# Mutating an antibody against a helix-turn-helix regulator

The surface covered by this antibody Fv consisted of helices and adjoining loops on a helix-turn-helix transcriptional regulator from Arcobacteraceae. It mixed acidic and basic side chains with hydrophobic ones. All structures and effects on binding described here were computed from modelled interfaces, and none was measured.

Target sequence: MKNTEFTKDEINEVYKTIGKNVKKIREEKGISQLQLAMAIGHKAVGVISNCELCLQNKHFNIEQLVKIADVLDVNIKDFFENI

Starting design: VH: QVQLVQSGAEVKKPGSSVKVSCKASGYTVTSKFVHWVRQAPGQGLEWIGYILGKYGFLEYNQKFKDKATITADESTNTAYMELSSLRSEDTAVYYCARITKSSAYWGQGTLVTVSS VL: DIQMTQSPSTLSASVGDRVTITCSASSSVSYVHWYQQKPGKAPKLLIYTNSKLQSGVPARFSGSGSGTEFTLTISSLQPDDFATYYCHQVSKPPWTFGQGTKVEVK

Modelled complex:
């Protein structure tokens, strides 16, 4: 049987979509990147800003998405919309 | 069971203030957004602002930022909205609500009447 | 601020009618909620995120639309459905409501 295969670019597009969804929902709530970063236990904006845009090969991991969903009071699956 | 129970109706004179309470049950009020919405007699709904007390997040509709002060108290599991310098046009039913992307839980409303 | 304009403001209908209420946004919005409100009561969520039916809401209610145009439809009006309906954009603060559509008995 063949296994499932994905290119790096296809996976990166999934991460970019997740980052866009986090940004969209955060902005709907009127919450800054720094506010969200601090709420999930960081002192600087970079953890949010880089992952929202997937800069420098960064992307949100599952633990971060769980914490962000709790802070923003949404279902974690909402970050996977349009995937 | 998520439930929001608000304080009773108030009759106030112009220039005074009022503090409306919103007691949550079934969850910790400071862990979730608490929104405030008003409805003047015969009018539609107007969003005032929210608090997310655990993280100290506050957002006000610019129209109300000098009128309303939103707070929350974890020890009593109660959110509050204070209206200052009351005028007759502040007469309305005021609701607290937990509004999410997929659900909405509303308090029963508090009628604030401002008359001389 | 994004303005939400509902049409019509008042609608006279009979039990069994198909009722359609529209909501127009002054600029593009991602999410619209639809509420039902009866006199003296808090609003009740019917439709969330444009088209998803809230638990416990009868299947005769449906929502559609995207961008700037959104629609609430009642496929066969029932006596319990005479009420005022509001659309609500939850995409950009301040979160604004439509002015309401009163559905009343003909």
């Amino acid at each position: 049987m063949k296994n499932t295969e994905f290119t790096k670019d296809e996976i990166n597009e999934v991460y970019k979509t997740i980052g866009k969804n986090v940004k969209k929902i955060r902005e709907e709530k009127g919450i800054s990147q720094l506010q969200l970063a601090m709420a999930i236990g960081h002192k600087a904006v970079g953890v949010i800003s880089n992952c929202e845009l997937c800069l420098q090969n960064k992307h949100f991991n599952i633990e971060q998405l769980v914490k962000i969903a709790d802070v923003l009071d949404v279902n974690i699956k909402d970050f996977f919309e349009n995937i | 069971q998520v439930q929001l129970v608000q304080s009773g109706a108030e009759v106030k004179k112009p220039g005074s203030s009022v503090k409306v309470s919103c007691k949550a049950s079934g969850y910790t009020v400071t862990s979730k957004f608490v929104h405030w919405v008003r409805q003047a007699p015969g009018q539609g709904l107007e969003w005032i602002g929210y608090i997310l007390g655990k993280y100290g997040f506050l957002e006000y509709n610019q129209k109300f930022k000098d009128k309303a002060t939103i707070t929350a108290d974890e020890s009593t599991n109660t959110a509050y909205m204070e209206l200052s310098s009351l005028r007759s046009e502040d007469t309305a039913v005021y609701y607290c609500a937990r509004i999410t992307k997929s659900s909405a839980y509303w308090g029963q409303g508090t009628l604030v009447t401002v008359s001389s | 601020d994004i303005q939400m304009t509902q049409s019509p403001s008042t609608l006279s209908a009979s039990v069994g009618d198909r009722v359609t209420i529209t909501c127009s946004a002054s600029s593009s919005v991602s999410y619209v909620h639809w509420y039902q409100q009866k006199p003296g009561k808090a609003p009740k969520l019917l439709i969330y995120t444009n088209s998803k039916l809230q638990s416990g809401v009868p299947a005769r209610f449906s929502g559609s639309g995207s961008g700037t145009e959104f629609t609430l439809t009642i496929s066969s009006l029932q006596p319990d459905d005479f009420a005022t309906y509001y659309c609500h954009q939850v995409s950009k603060p301040p979160w604004t409501f439509g002015q309401g559509t009163k559905v009343e008995v003909k």

Residues are numbered sequentially along each chain, without an antibody numbering scheme. Each mutant was made from the current lead, the best design up to that point, and compared with it.

## 1. Heavy-chain F57L

Heavy-chain Phe57, in CDR-H2, rested against target Ile31 and Gln35. The leucine mutant was a poorer predicted binder and was dropped. It could not be placed reliably on the target. Leucine is hydrophobic too, so the size or flat face of the ring probably mattered.

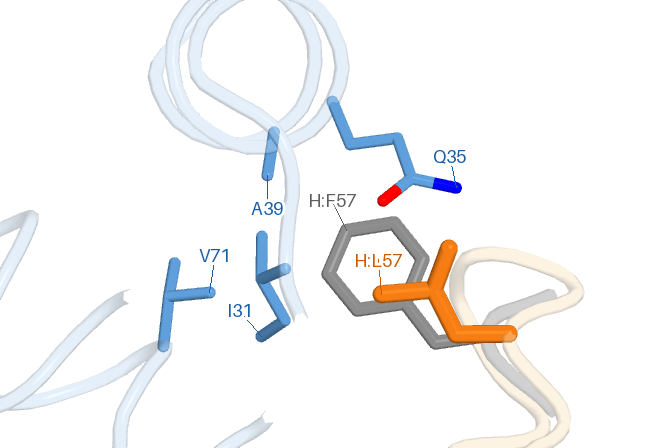
Heavy-chain F57L near target Ile31, Gln35, Ala39 and Val71, with the old side chain gray, the new one orange and target residues blue. The close-ups each come from a single predicted structure, whose polar contacts are dashed; a bond that most other predictions lack is treated as absent in the text.

## 2. Light-chain S30G

Light-chain Ser30, in CDR-L1, formed a hydrogen bond with target Lys24. Replacing it with glycine left the ranking about the same, and the current lead stayed. Gly30 made no consistent contact, suggesting that the bond was worth little, as is common where water competes for polar groups.

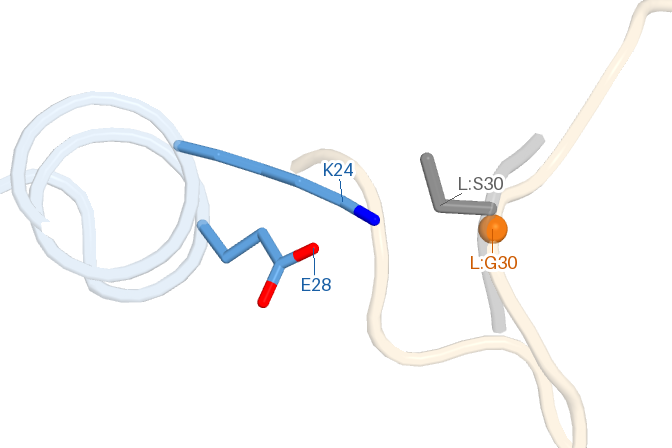
Heavy-chain F33L lies elsewhere in the interface.

## 3. Heavy-chain F33L

Heavy-chain Phe33, in CDR-H1, lay against target Lys29, Leu72 and Asp73. The calculation disfavored leucine, so phenylalanine remained. The mutant had no dependable pose to inspect, but a smaller side chain may have been unable to span the space between these target residues.

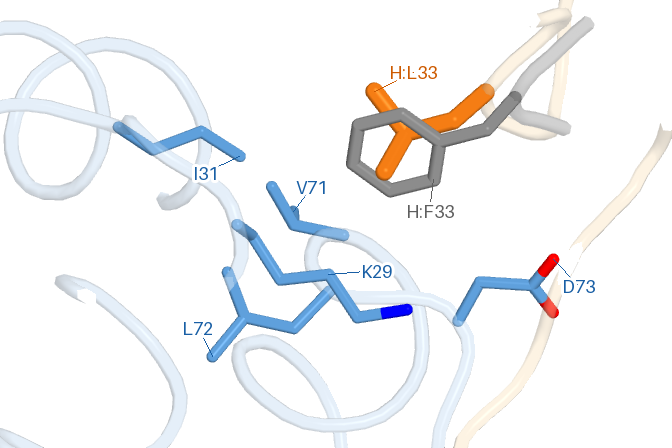
Heavy-chain F33L with target Lys29, Ile31, Val71, Leu72 and Asp73.

## 4. Heavy-chain Y55F

Heavy-chain Tyr55, in CDR-H2, covered target Ala39 and Val71. Phenylalanine made little difference to predicted binding and was not adopted. It touched the same residues, which implied that the ring served this nonpolar patch and the hydroxyl was dispensable.

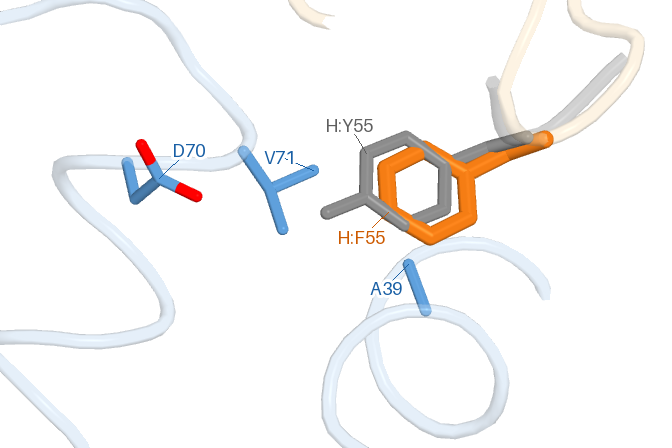
Heavy-chain Y55F with target Ala39, Asp70 and Val71.

## 5. Heavy-chain Y50F

Heavy-chain Tyr50, also in CDR-H2, leaned on target Lys29 and hydrogen-bonded to its backbone. The phenylalanine mutant ranked lower and was set aside. Its position on the target was uncertain. In this starting background, the tyrosine hydroxyl may have helped to hold the antibody in place.

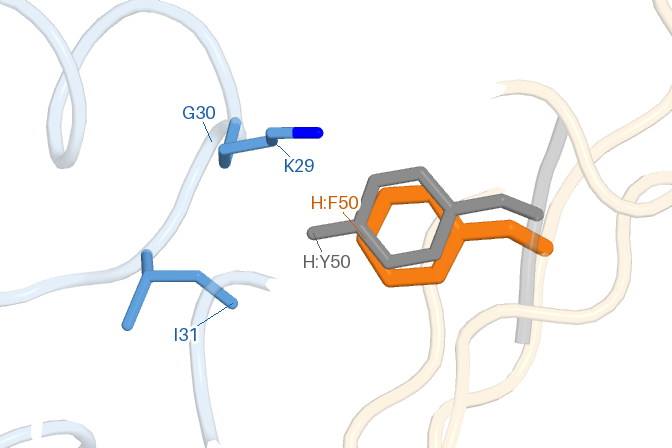
Heavy-chain Y50F with target Lys29, Gly30 and Ile31.

## 6. Heavy-chain K101R

Heavy-chain Lys101, in CDR-H3, touched target Asp78 and formed a salt bridge with Glu81. Arginine brought a predicted gain, and this mutant became the current lead.

Arg101 formed salt bridges with target Glu28, Asp78 and Glu81 and lay against Ile25 and Val74. Its broad guanidinium group can engage several carboxylates at once, which probably suited this acidic cluster. That appeared to outweigh both the nearby positive charge of target Lys24 and the loss of that residue's hydrogen bond to light-chain Ser30.

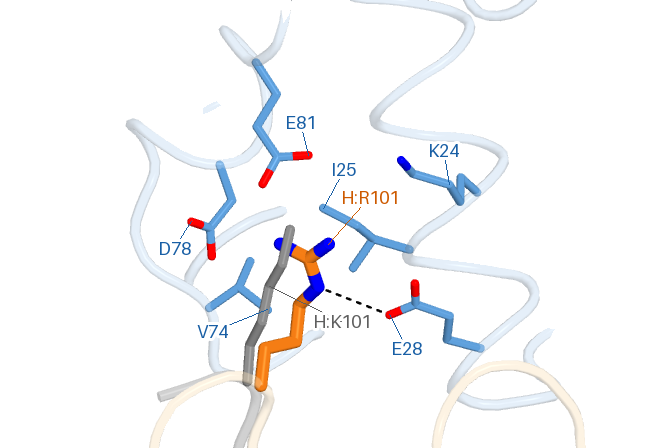
Heavy-chain K101R with target Lys24, Ile25, Glu28, Val74, Asp78 and Glu81.

## 7. Heavy-chain Y50R

Heavy-chain Tyr50 still met the side chain and backbone of target Lys29. With arginine there, the antibody was predicted to bind far more weakly, and the mutation was discarded. No reliable pose emerged. Giving up the ring and bringing a positive charge near a target lysine could both have contributed.

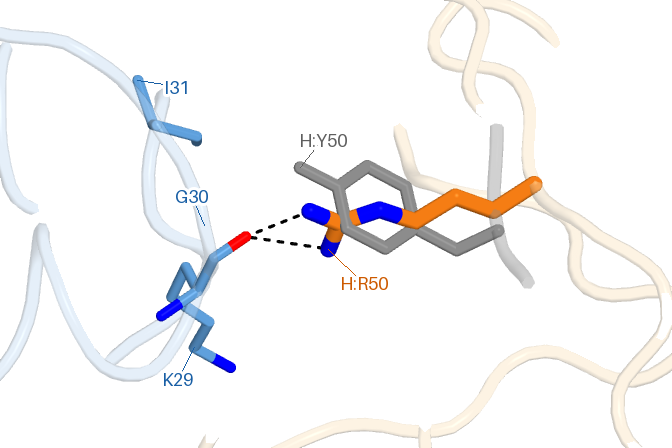
Heavy-chain Y50R with target Lys29, Gly30 and Ile31.

## 8. Light-chain S91D

Light-chain Ser91, in CDR-L3, only grazed target Glu27 and Glu28. Aspartate caused a large predicted loss and was rejected. The modelled complex was too uncertain to show contacts, but repulsion between the new carboxylate and the target glutamates was a likely cause.

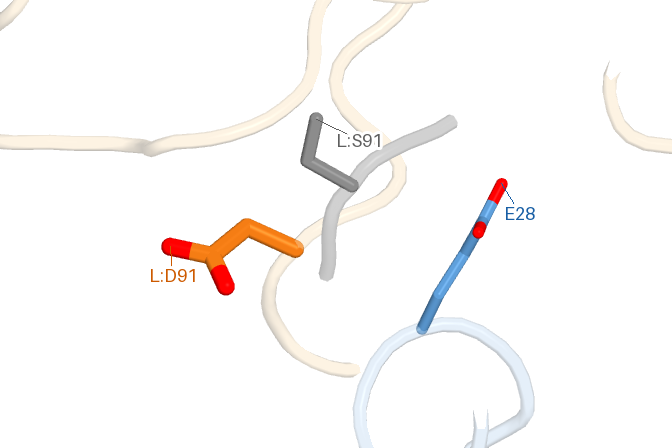
Light-chain S91D with target Glu28.

## 9. Heavy-chain F33V + L52I

In the current lead, heavy-chain Phe33 contacted target Lys29, Ile31, Leu72 and Asp73, while heavy-chain Leu52 brushed Val71. The double mutant ranked lower and was not kept.

Val33 had no stable contact, and Ile52 only skimmed target Ile31 and Val71. Heavy-chain Phe57 gained contact with Val71, while heavy-chain Arg101 lost Val74. Removal of the ring was a plausible cause, in line with F33L, although the effects of the two mutations could not be separated.

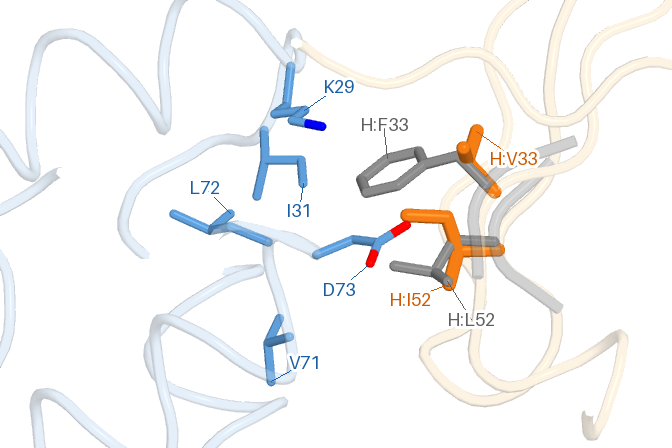
Heavy-chain F33V + L52I with target Lys29, Ile31, Val71, Leu72 and Asp73.

## 10. Heavy-chain K32R + L52V

Heavy-chain Lys32, in CDR-H1, formed salt bridges with target Asp70 and Asp73 and rested on the latter. Heavy-chain Leu52 had only slight contact with Val71. The calculation favored the double mutant, and both mutations were carried forward.

Arg32 retained the lysine's interactions and added a hydrogen bond to the backbone of Asp70. Val52 made no lasting contact, but heavy-chain Phe57 now reached Val71. The extra bond, room freed by the smaller valine, or both might explain the result, since neither mutation was tried alone.

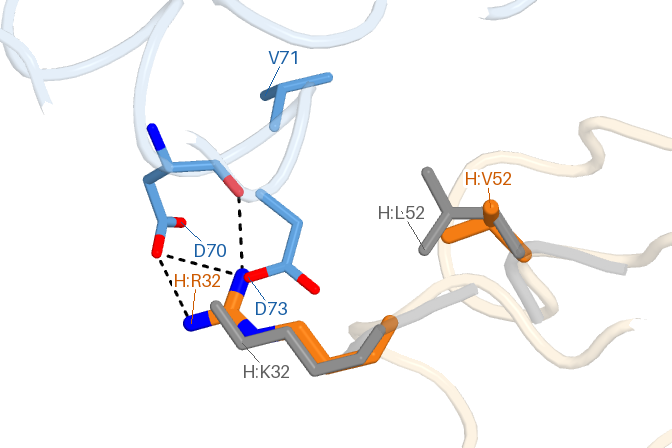
Heavy-chain K32R + L52V with target Asp70, Val71 and Asp73.

## 11. Heavy-chain R98N

Heavy-chain Arg98, in CDR-H3, formed a salt bridge with target Asp73. Asparagine gave a poorer predicted binder, so arginine stayed. The shorter, neutral Asn98 hardly reached Asp73. Heavy-chain Phe33 picked up contact with Asp73, and light-chain Trp95 with Glu28 and Lys29, but these apparently could not make up for the lost charge pair.

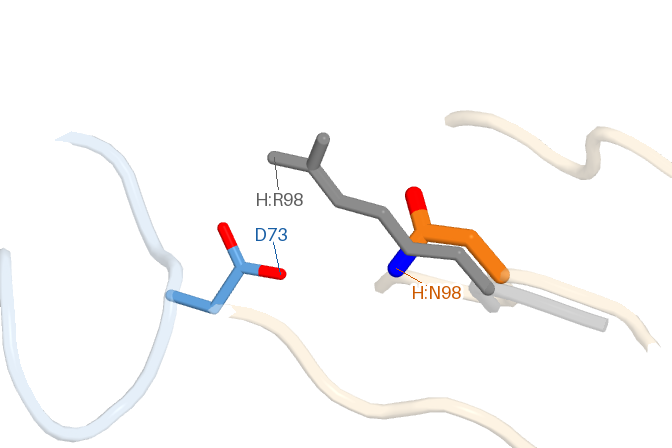
Heavy-chain R98N with target Asp73.

## 12. Light-chain S91V

Light-chain Ser91 sat at the fringe of target Glu27 and Glu28. The valine mutant ranked about level with the current lead and was not taken further. Val91 settled against Glu28 and light-chain Tyr31 gained a hydrogen bond to it, while light-chain Pro93 lost contact with it. These changes may have cancelled out. Valine's tolerance also suggested that charge had been the trouble with aspartate.

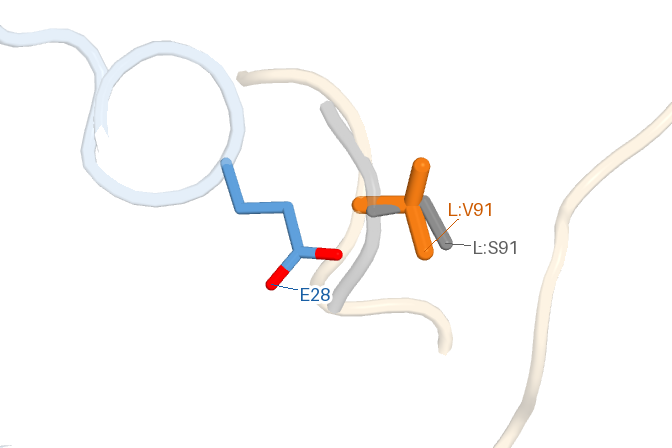
Light-chain S91V with target Glu28.

## 13. Heavy-chain S102E

Heavy-chain Ser102, in CDR-H3, had no regular contact with the target. The glutamate mutant was predicted to bind more tightly and became the current lead. Glu102 was long enough to form a salt bridge with target Lys77, although it also approached the like charge of Asp78. The attraction presumably prevailed, perhaps because neighboring heavy-chain Arg101 offset some of the negative charge.

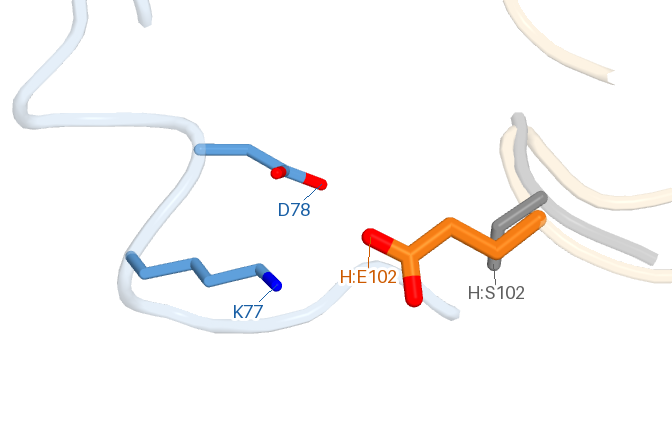
Heavy-chain S102E with target Lys77 and Asp78.

## 14. Heavy-chain Y50F

In this background, heavy-chain Tyr50 was modelled with just its hydrogen bond to the backbone of target Lys29. Phenylalanine left predicted binding essentially unchanged, and tyrosine was retained.

Phe50 lacked the bond but rested against target Ile31. The same mutation had ranked lower in the starting design, so the interactions acquired since then may have made the hydroxyl less necessary. A mutation's effect can depend on the rest of the interface.

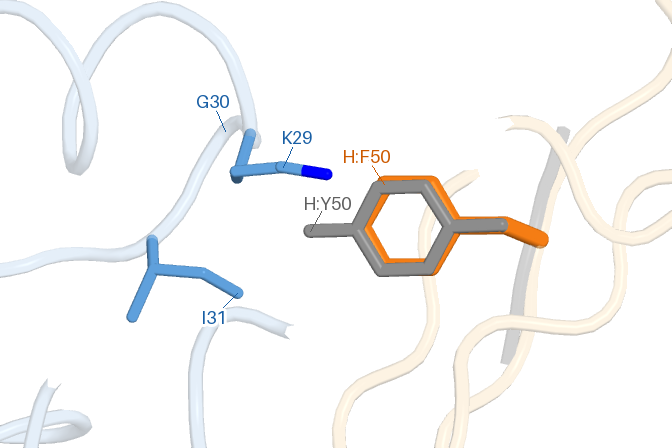
Heavy-chain Y50F with target Lys29, Gly30 and Ile31.

## 15. Light-chain W95Y

Light-chain Trp95, in CDR-L3, donated a hydrogen bond to the backbone of target Glu28. The tyrosine mutant ranked higher and took over as the current lead. Tyr95 hydrogen-bonded to the backbone of both Glu28 and Lys29. Its hydroxyl, at the tip of a smaller ring, was probably better placed than the indole nitrogen for the backbone groups exposed where this helix ends.

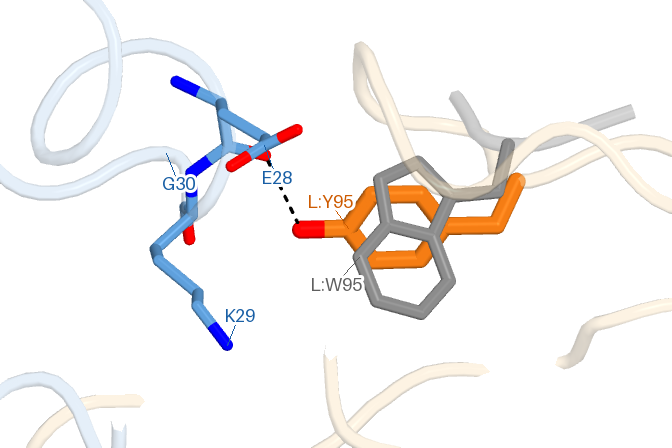
Light-chain W95Y with target Glu28, Lys29 and Gly30.

## 16. Heavy-chain Y50T

Heavy-chain Tyr50 both lay against target Lys29 and bonded to its backbone in the current lead. Threonine was strongly disfavored by the calculation and was discarded. Thr50 made no persistent contact, and heavy-chain Phe57 lost its contact with target Ala39. Threonine has a hydroxyl too, but it probably lacked the reach and bulk of an aromatic side chain.

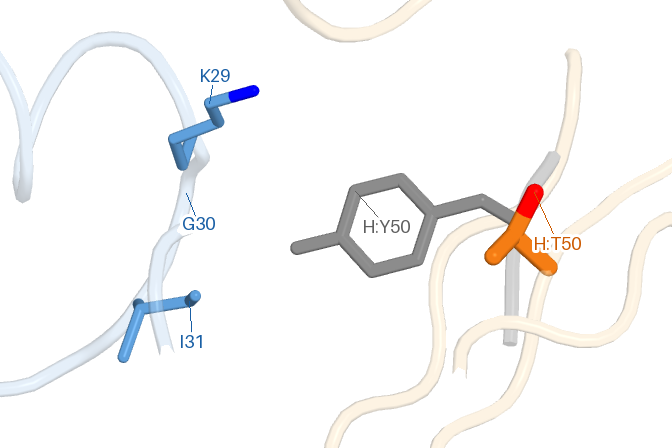
Heavy-chain Y50T with target Lys29, Gly30 and Ile31.

## 17. Heavy-chain Y50L + R101K

Heavy-chain Tyr50 engaged target Lys29 as before. Heavy-chain Arg101 bridged to Glu28, Asp78 and Glu81 and touched Ile25 and Val74, with Lys24 close by. The double mutant was a far poorer predicted binder, so the current lead stood.

The antibody shifted on the target, and Leu50 held no consistent contact. Lys101 moved to Asp73, making a salt bridge and a backbone hydrogen bond there, and also touched Val74 and Asn75. Light-chain Tyr31 gained contacts with Val74, Asn75 and Asp78, but heavy-chain Arg32 lost Asp73 and its bond to the Asp70 backbone. Either mutation could have contributed, since lysine at 101 and other nonaromatic residues at 50 had each ranked lower.

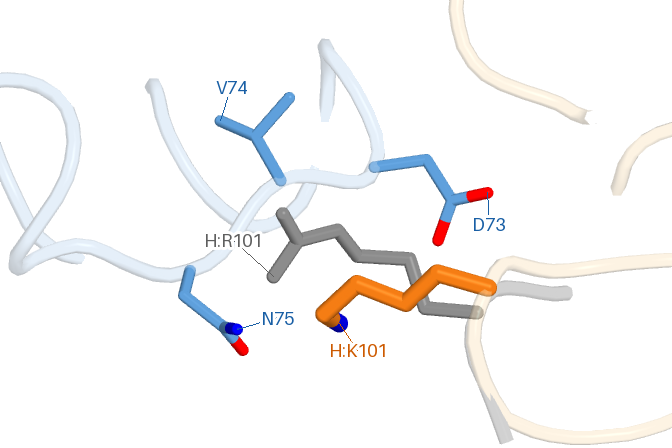
Heavy-chain R101K with target Asp73, Val74 and Asn75, with the old binder laid onto the new pose.

## The resulting design

The best design was mutant 15, which carried heavy-chain K32R + L52V + K101R + S102E and light-chain W95Y. It ranked far higher than the starting design, and its interface was predicted with confidence.

Final design: VH: QVQLVQSGAEVKKPGSSVKVSCKASGYTVTSRFVHWVRQAPGQGLEWIGYIVGKYGFLEYNQKFKDKATITADESTNTAYMELSSLRSEDTAVYYCARITRESAYWGQGTLVTVSS VL: DIQMTQSPSTLSASVGDRVTITCSASSSVSYVHWYQQKPGKAPKLLIYTNSKLQSGVPARFSGSGSGTEFTLTISSLQPDDFATYYCHQVSKPPYTFGQGTKVEVK

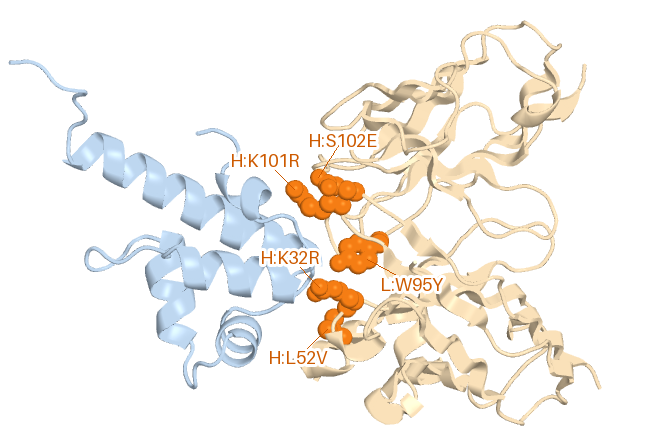
The whole final complex, with the target pale blue, the binder pale orange and side chains that differ from the start as orange spheres.

## What the predictions favored

The predictions favored arginines facing the target's acidic patches: heavy-chain Arg101 at Glu28, Asp78 and Glu81, and heavy-chain Arg98 at Asp73. Heavy-chain Arg32 engaged Asp70 and Asp73, though it was favored only in combination with Val52. Glutamate was preferred over serine at heavy-chain 102, but its salt bridge to Lys77 was not seen in the final model, leaving that explanation tentative.

Aromatic rings suited the surface formed by target Lys29, Ile31, Ala39, Val71 and Leu72, which was covered by heavy-chain Phe33, Tyr50, Tyr55 and Phe57. Tyrosine was favored where its hydroxyl reached the backbone of Glu28 or Lys29, at light-chain 95 and, depending on background, at heavy-chain 50. The hydroxyls of heavy-chain Tyr55 and light-chain Ser30 appeared optional.

The calculations argued against nonaromatic replacements at heavy-chain 33, 50 and 57, against a short neutral residue at heavy-chain 98, and against a negative charge at light-chain 91, beside target Glu27 and Glu28.